# CDR3-led substitutions in a nanobody against a mycobacterial barstar-domain protein

The starting design was a 119-residue nanobody that lay with its CDR3 across a strand and a helix of the target, a barstar (barnase inhibitor) domain-containing protein from Mycobacterium. Nothing was measured in a lab: the structures were predicted, and every outcome was computed from them.

Target sequence: MSYDVMIRRPDTDEVVWEANMTSNLVPMWRRAGADLAEFAGRTTEDVLPNLDAAISAMRAEPDTYRILNPPNGWGDFESCLAFLEAIRDACKTFGGNVVEVCR

Starting nanobody: QVQLAETGGGLVQPGGARTLSCAASESLDSFEFMGWYRQAPGKPRELVAEISIDGRLRYGDSLKGRFTISRDNAANTVNLQMNNLAPEDTALYYCNAKTKELDFFISYWGQGTQVTVSS

Numbering is sequential along each chain, with no antibody scheme. In CDR3, L102 touched the target's helical E78, D103 hydrogen-bonded to S79, and F104 nestled among target M21, A82, F83 and A86. I106 and Y108 leaned on the target's strand residue W17, with Y108 also reaching target F94. S107 and framework W109 made backbone hydrogen bonds to target E18 and V16, respectively. Framework Q1 and Q111 touched target T93 and R9.

## Round 1: D103S and I106F

This pair ranked far worse than the start, with no reliable pose. Serine shortened the partner of target S79, while phenylalanine added bulk against target W17. Either could have upset the fit.

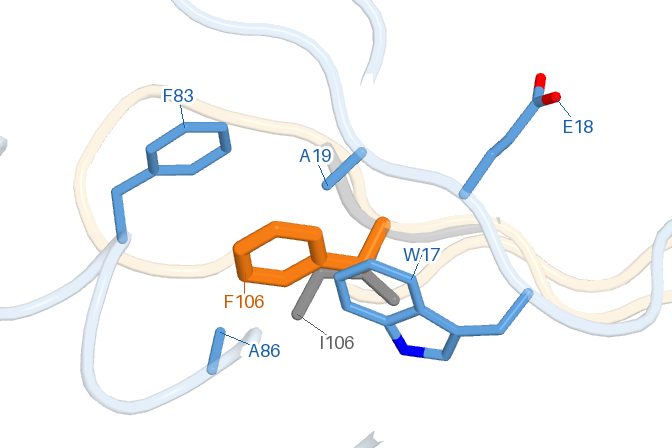
I106F laid onto the earlier pose near target W17, F83 and A86, with the old side chain gray, the new one orange and target residues blue. Each close-up shows one of several predicted models, with close polar atoms joined by dashes; the text counts only contacts that most of the models share.

## Round 2: F104V, I106V and Y108H

Again the variant ranked far worse, and the prediction could not place it confidently. All three original residues had covered hydrophobic target side chains, so smaller or more polar replacements plausibly covered too little.

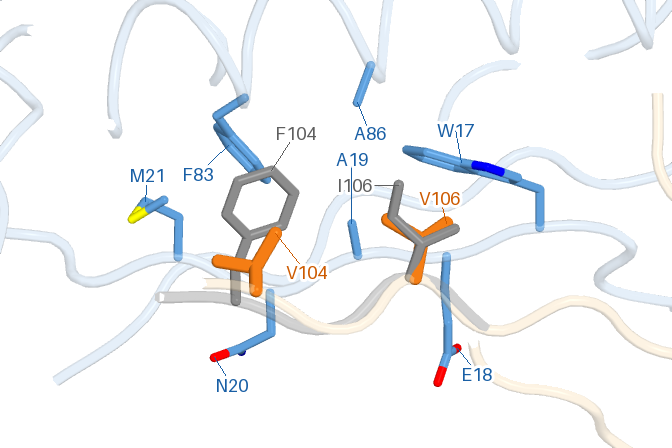
F104V and I106V laid onto the earlier pose near target W17, M21 and F83.

## Round 3: D103Y and Y108F

These substitutions ranked far worse. F108 kept the contacts with target W17 and F94. Y103 traded the hydrogen bond for packing against target M21, W74, G75 and S79. Binder F105 gained a backbone bond to target N20, but L102 left target E78, suggesting that the ring had shifted the loop.

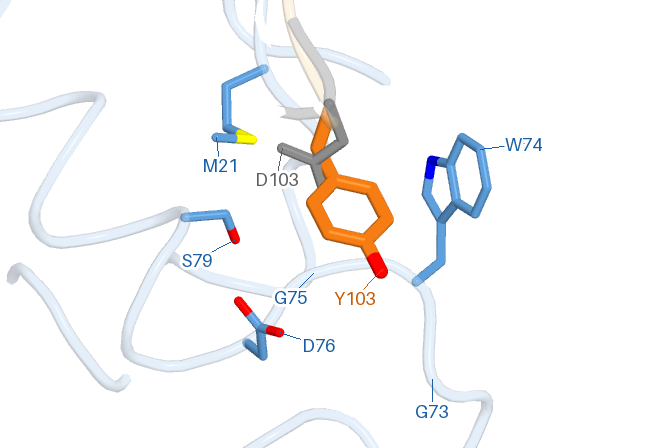
D103Y beside target M21, W74, G75 and S79.

## Round 4: L102D, F104L and S107V

The result ranked far worse and had no trustworthy pose. Aspartate put a negative charge where leucine had met the acidic target E78, and L104 offered less surface to the hydrophobic patch. Neither explanation was tested separately.

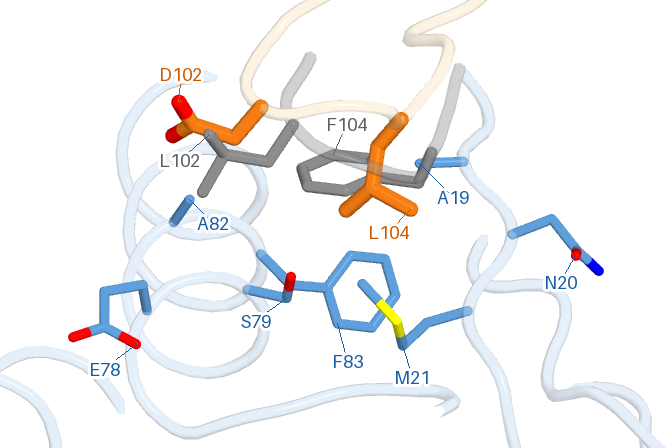
F104L and L102D laid onto the earlier pose near target M21, E78 and F83.

## Round 5: F105L, S107K and Y108V

This combination ranked better and became the running best. L105, like its predecessor, only grazed target E18, A19 and N20. K107 kept the backbone bond and packing with target E18, whose charge may suit a lysine. V108 gave up most of the tyrosine's packing, while binder Q1 gained a hydrogen bond to target W17 and contacts with D89 and A90. The smaller valine may have made room for it.

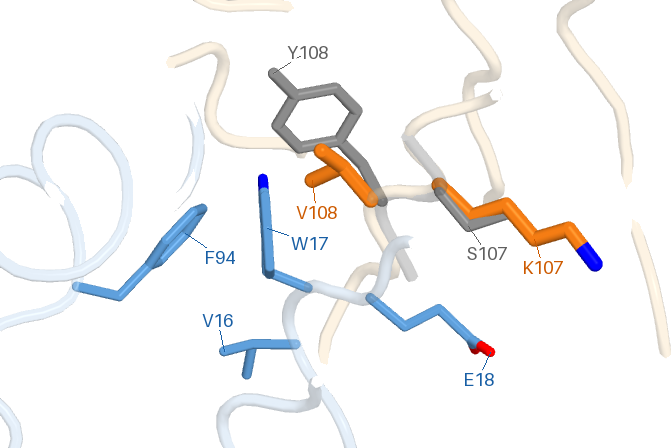
S107K and Y108V beside target V16, W17, E18 and F94.

## Round 6: L102M, D103W and K107R

Against the new running best, the trio ranked worse. R107 preserved the contacts with target E18, and W103 spread over target M21, G73 to G75 and S79. Binder L105 gained a backbone bond to target N20, but M102 lost E78 and F104 lost A86. The large ring may have cost the loop its fit on the helix.

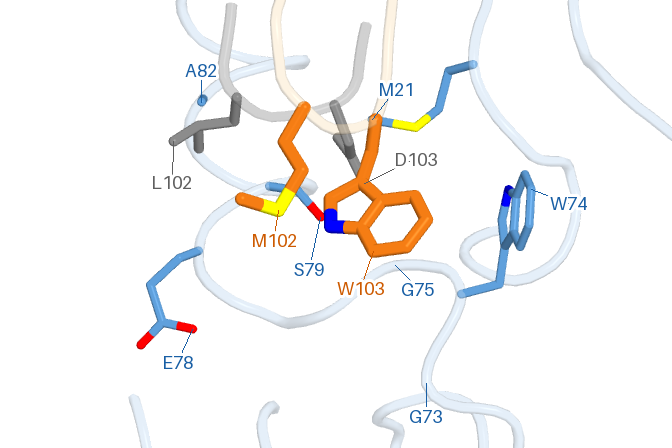
D103W and L102M near target M21, W74, E78 and S79.

## Round 7: D103E and F104K

A far worse ranking followed, with no dependable pose. Glutamate lengthened the side chain facing target S79. The likelier problem was lysine, which brought a charge to the nonpolar patch around target M21 and F83.

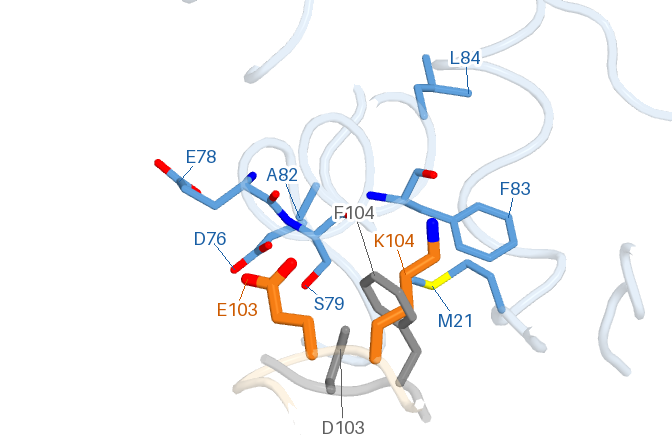
F104K and D103E laid onto the earlier pose near target M21, S79 and F83.

## Round 8: I106V and V108N

These changes ranked far worse, leaving the placement uncertain. Valine trimmed a carbon from the side chain on target W17, and asparagine put a polar group beside W17 and F94. Both could have eroded hydrophobic packing.

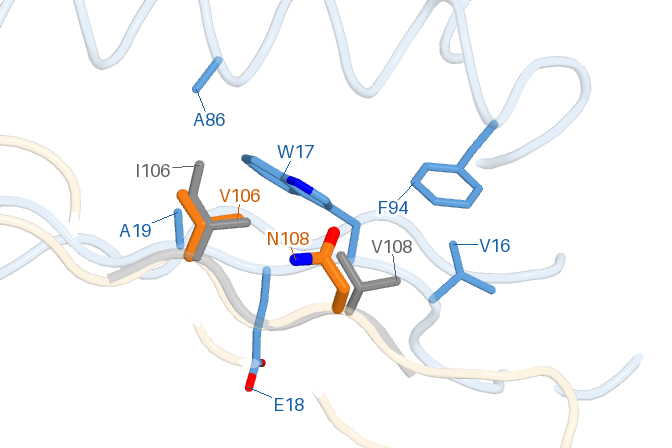
I106V and V108N near target V16, W17 and F94.

## Round 9: R56S, L105F and K107S

The variant ranked worse. Position 56, in CDR2, had no lasting target contact either way, and the two reversions kept the same contacts. Binder W109, however, lost a hydrogen bond to target E18. This hinted that L105 or K107 had contributed in round 5, though R56S clouded the comparison.

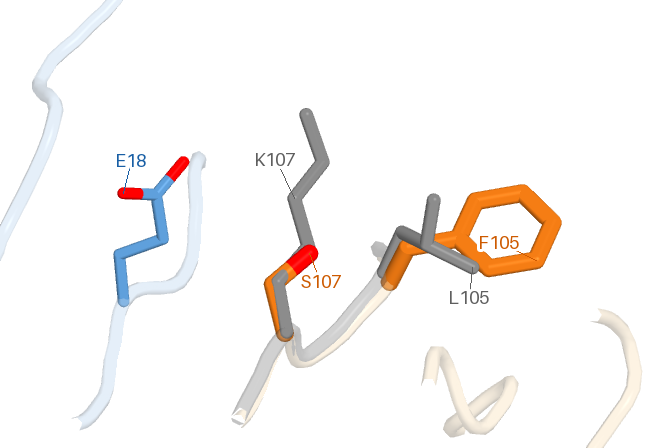
K107S and L105F beside target E18.

## Round 10: T99I and D103N

Together these ranked better and were carried forward. Position 99 stayed off the target. N103 kept the hydrogen bond to target S79 and added packing there; a neutral amide may suit a site near the acidic target D76 and E78. Binder Q1 exchanged its W17 hydrogen bond and A90 contact for packing on target F94.

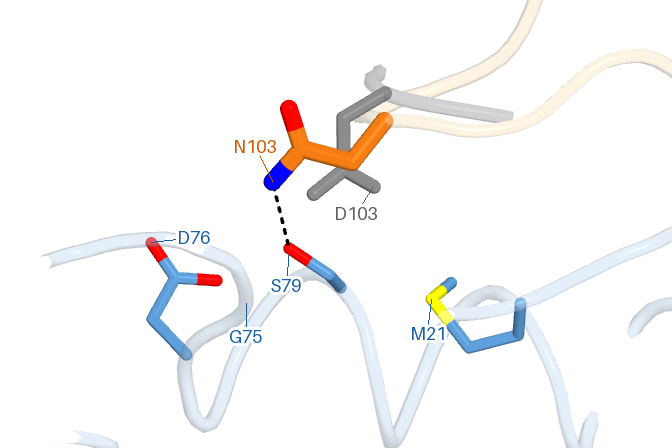
D103N beside target M21, G75, D76 and S79.

## Round 11: N103G, F104L and V108Y

This set ranked far worse, and no pose was convincing. Glycine removed the side chain that met target S79, leucine reduced the bulk against target F83, and the restored tyrosine may have crowded binder Q1.

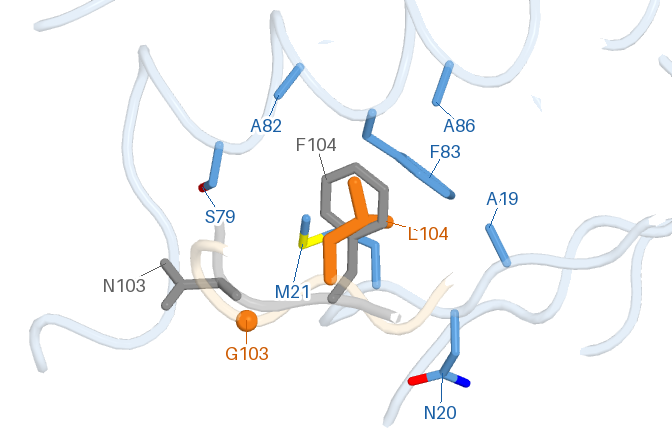
F104L and N103G near target M21, S79 and F83.

## Round 12: I106V and K107D

The design ranked far worse and lacked a reliable placement. Aspartate could have repelled target E18, while valine again offered less to target W17.

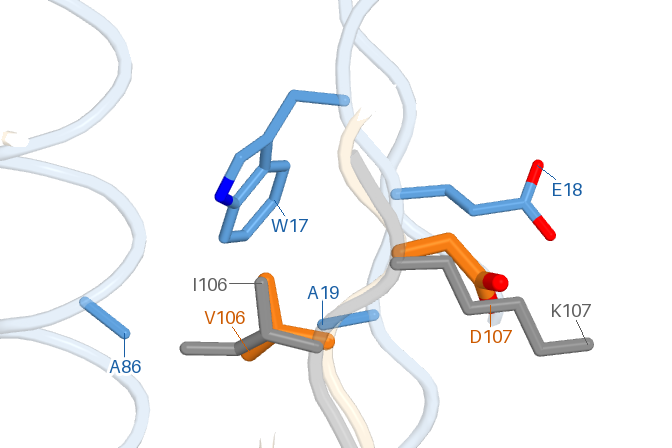
K107D and I106V near target W17 and E18.

## Round 13: N103F, K107L and V108T

These three ranked far worse. L107 kept the bond and packing with target E18, and T108 remained peripheral. F103 echoed round 3, covering target M21, W74, G75 and S79 as binder L105 bonded to N20 and L102 left E78. Binder Q1 also lost its W17 packing and its hydrogen bond to T93.

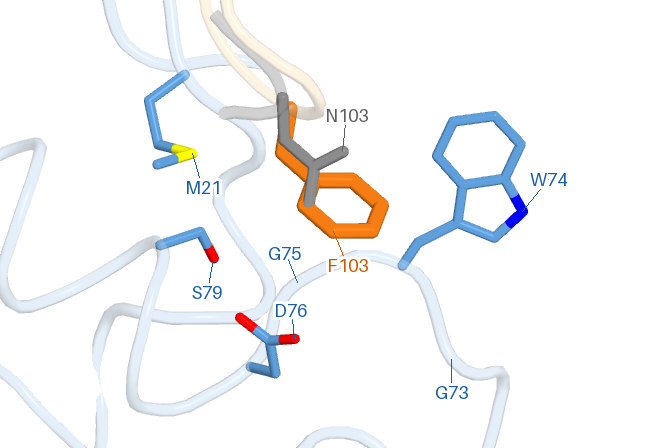
N103F beside target M21, W74, G75 and S79.

## Round 14: L102M, N103Y and F104H

With these the nanobody ranked far worse and found no settled pose. Histidine kept a ring at 104, but a smaller, more polar one, probably ill suited to target M21 and F83. The other two substitutions had already appeared in poorer variants.

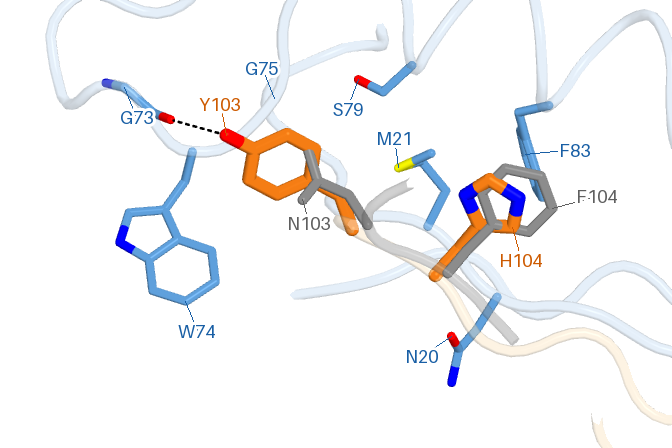
N103Y and F104H near target M21, W74, S79 and F83.

## Round 15: L102I, F104L and I106V

Conservative as they were, these substitutions ranked far worse. V106 still met target W17, but I102 lost E78 and only brushed S79. L104 held target M21 and F83 while losing A82 and A86. Shape, as well as hydrophobicity, seemed to matter along the helix.

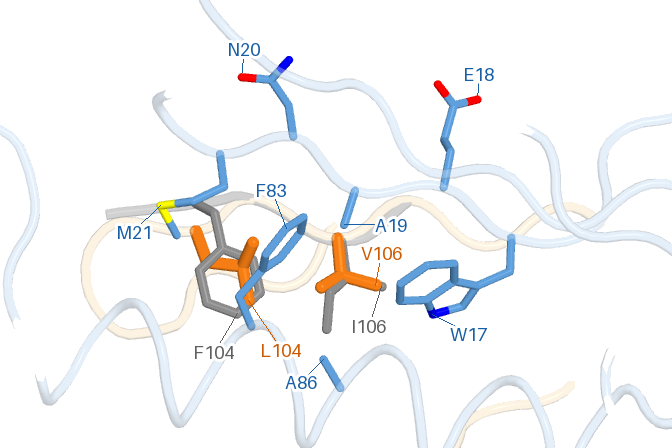
F104L and I106V near target W17, M21, F83 and A86.

## Round 16: K100R and E101V

This pair ranked better and was kept. R100, like lysine, made no lasting target contact, and V101 just grazed target A82. Binder L102 gained packing on target S79 and I106 on A86, although N103 lost its hydrogen bond to S79. Removing a negative charge may have let the loop settle against this acidic helix.

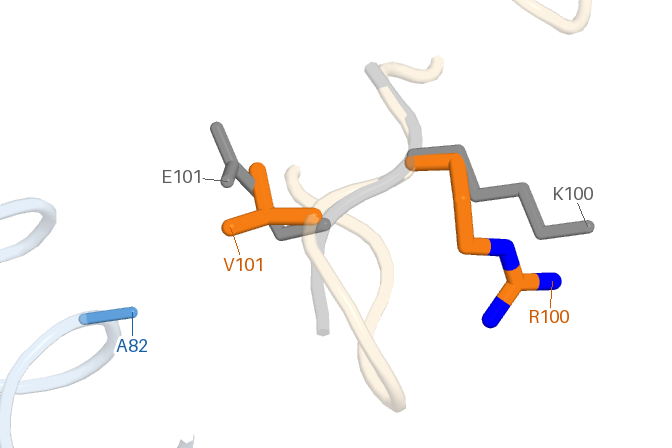
E101V and K100R near target A82.

## The resulting design

The round 16 design was the overall best, ranking far better than the start with a confidently predicted interface. It carried T99I, K100R, E101V, D103N, F105L, S107K and Y108V.

Final nanobody: QVQLAETGGGLVQPGGARTLSCAASESLDSFEFMGWYRQAPGKPRELVAEISIDGRLRYGDSLKGRFTISRDNAANTVNLQMNNLAPEDTALYYCNAKIRVLNFLIKVWGQGTQVTVSS

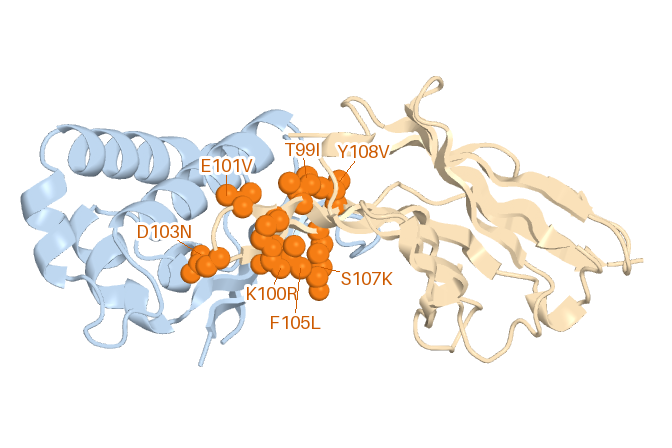
The final complex, with the target pale blue, the binder pale orange and side chains that differ from the start as orange spheres.

## What this target wants from a binder

The predictions favored a hydrophobic core of binder F104 against target M21, A82, F83 and A86, and I106 against W17 and A86, with L102 on E78 and S79. Every variant replacing one of these ranked lower, though none did so as a lone substitution.

They also favored backbone pairing of binder 107 and W109 with target E18 and V16, with lysine at 107. Asparagine suited 103, where it finally packed on target M21 without needing the S79 hydrogen bond. Valine sufficed at 108, with framework Q1 and Q3 covering target T93 and F94.

The predictions argued against aromatic rings at 103, smaller or polar residues at 104, a change of size at 106, and acidic side chains facing target E18 or E78.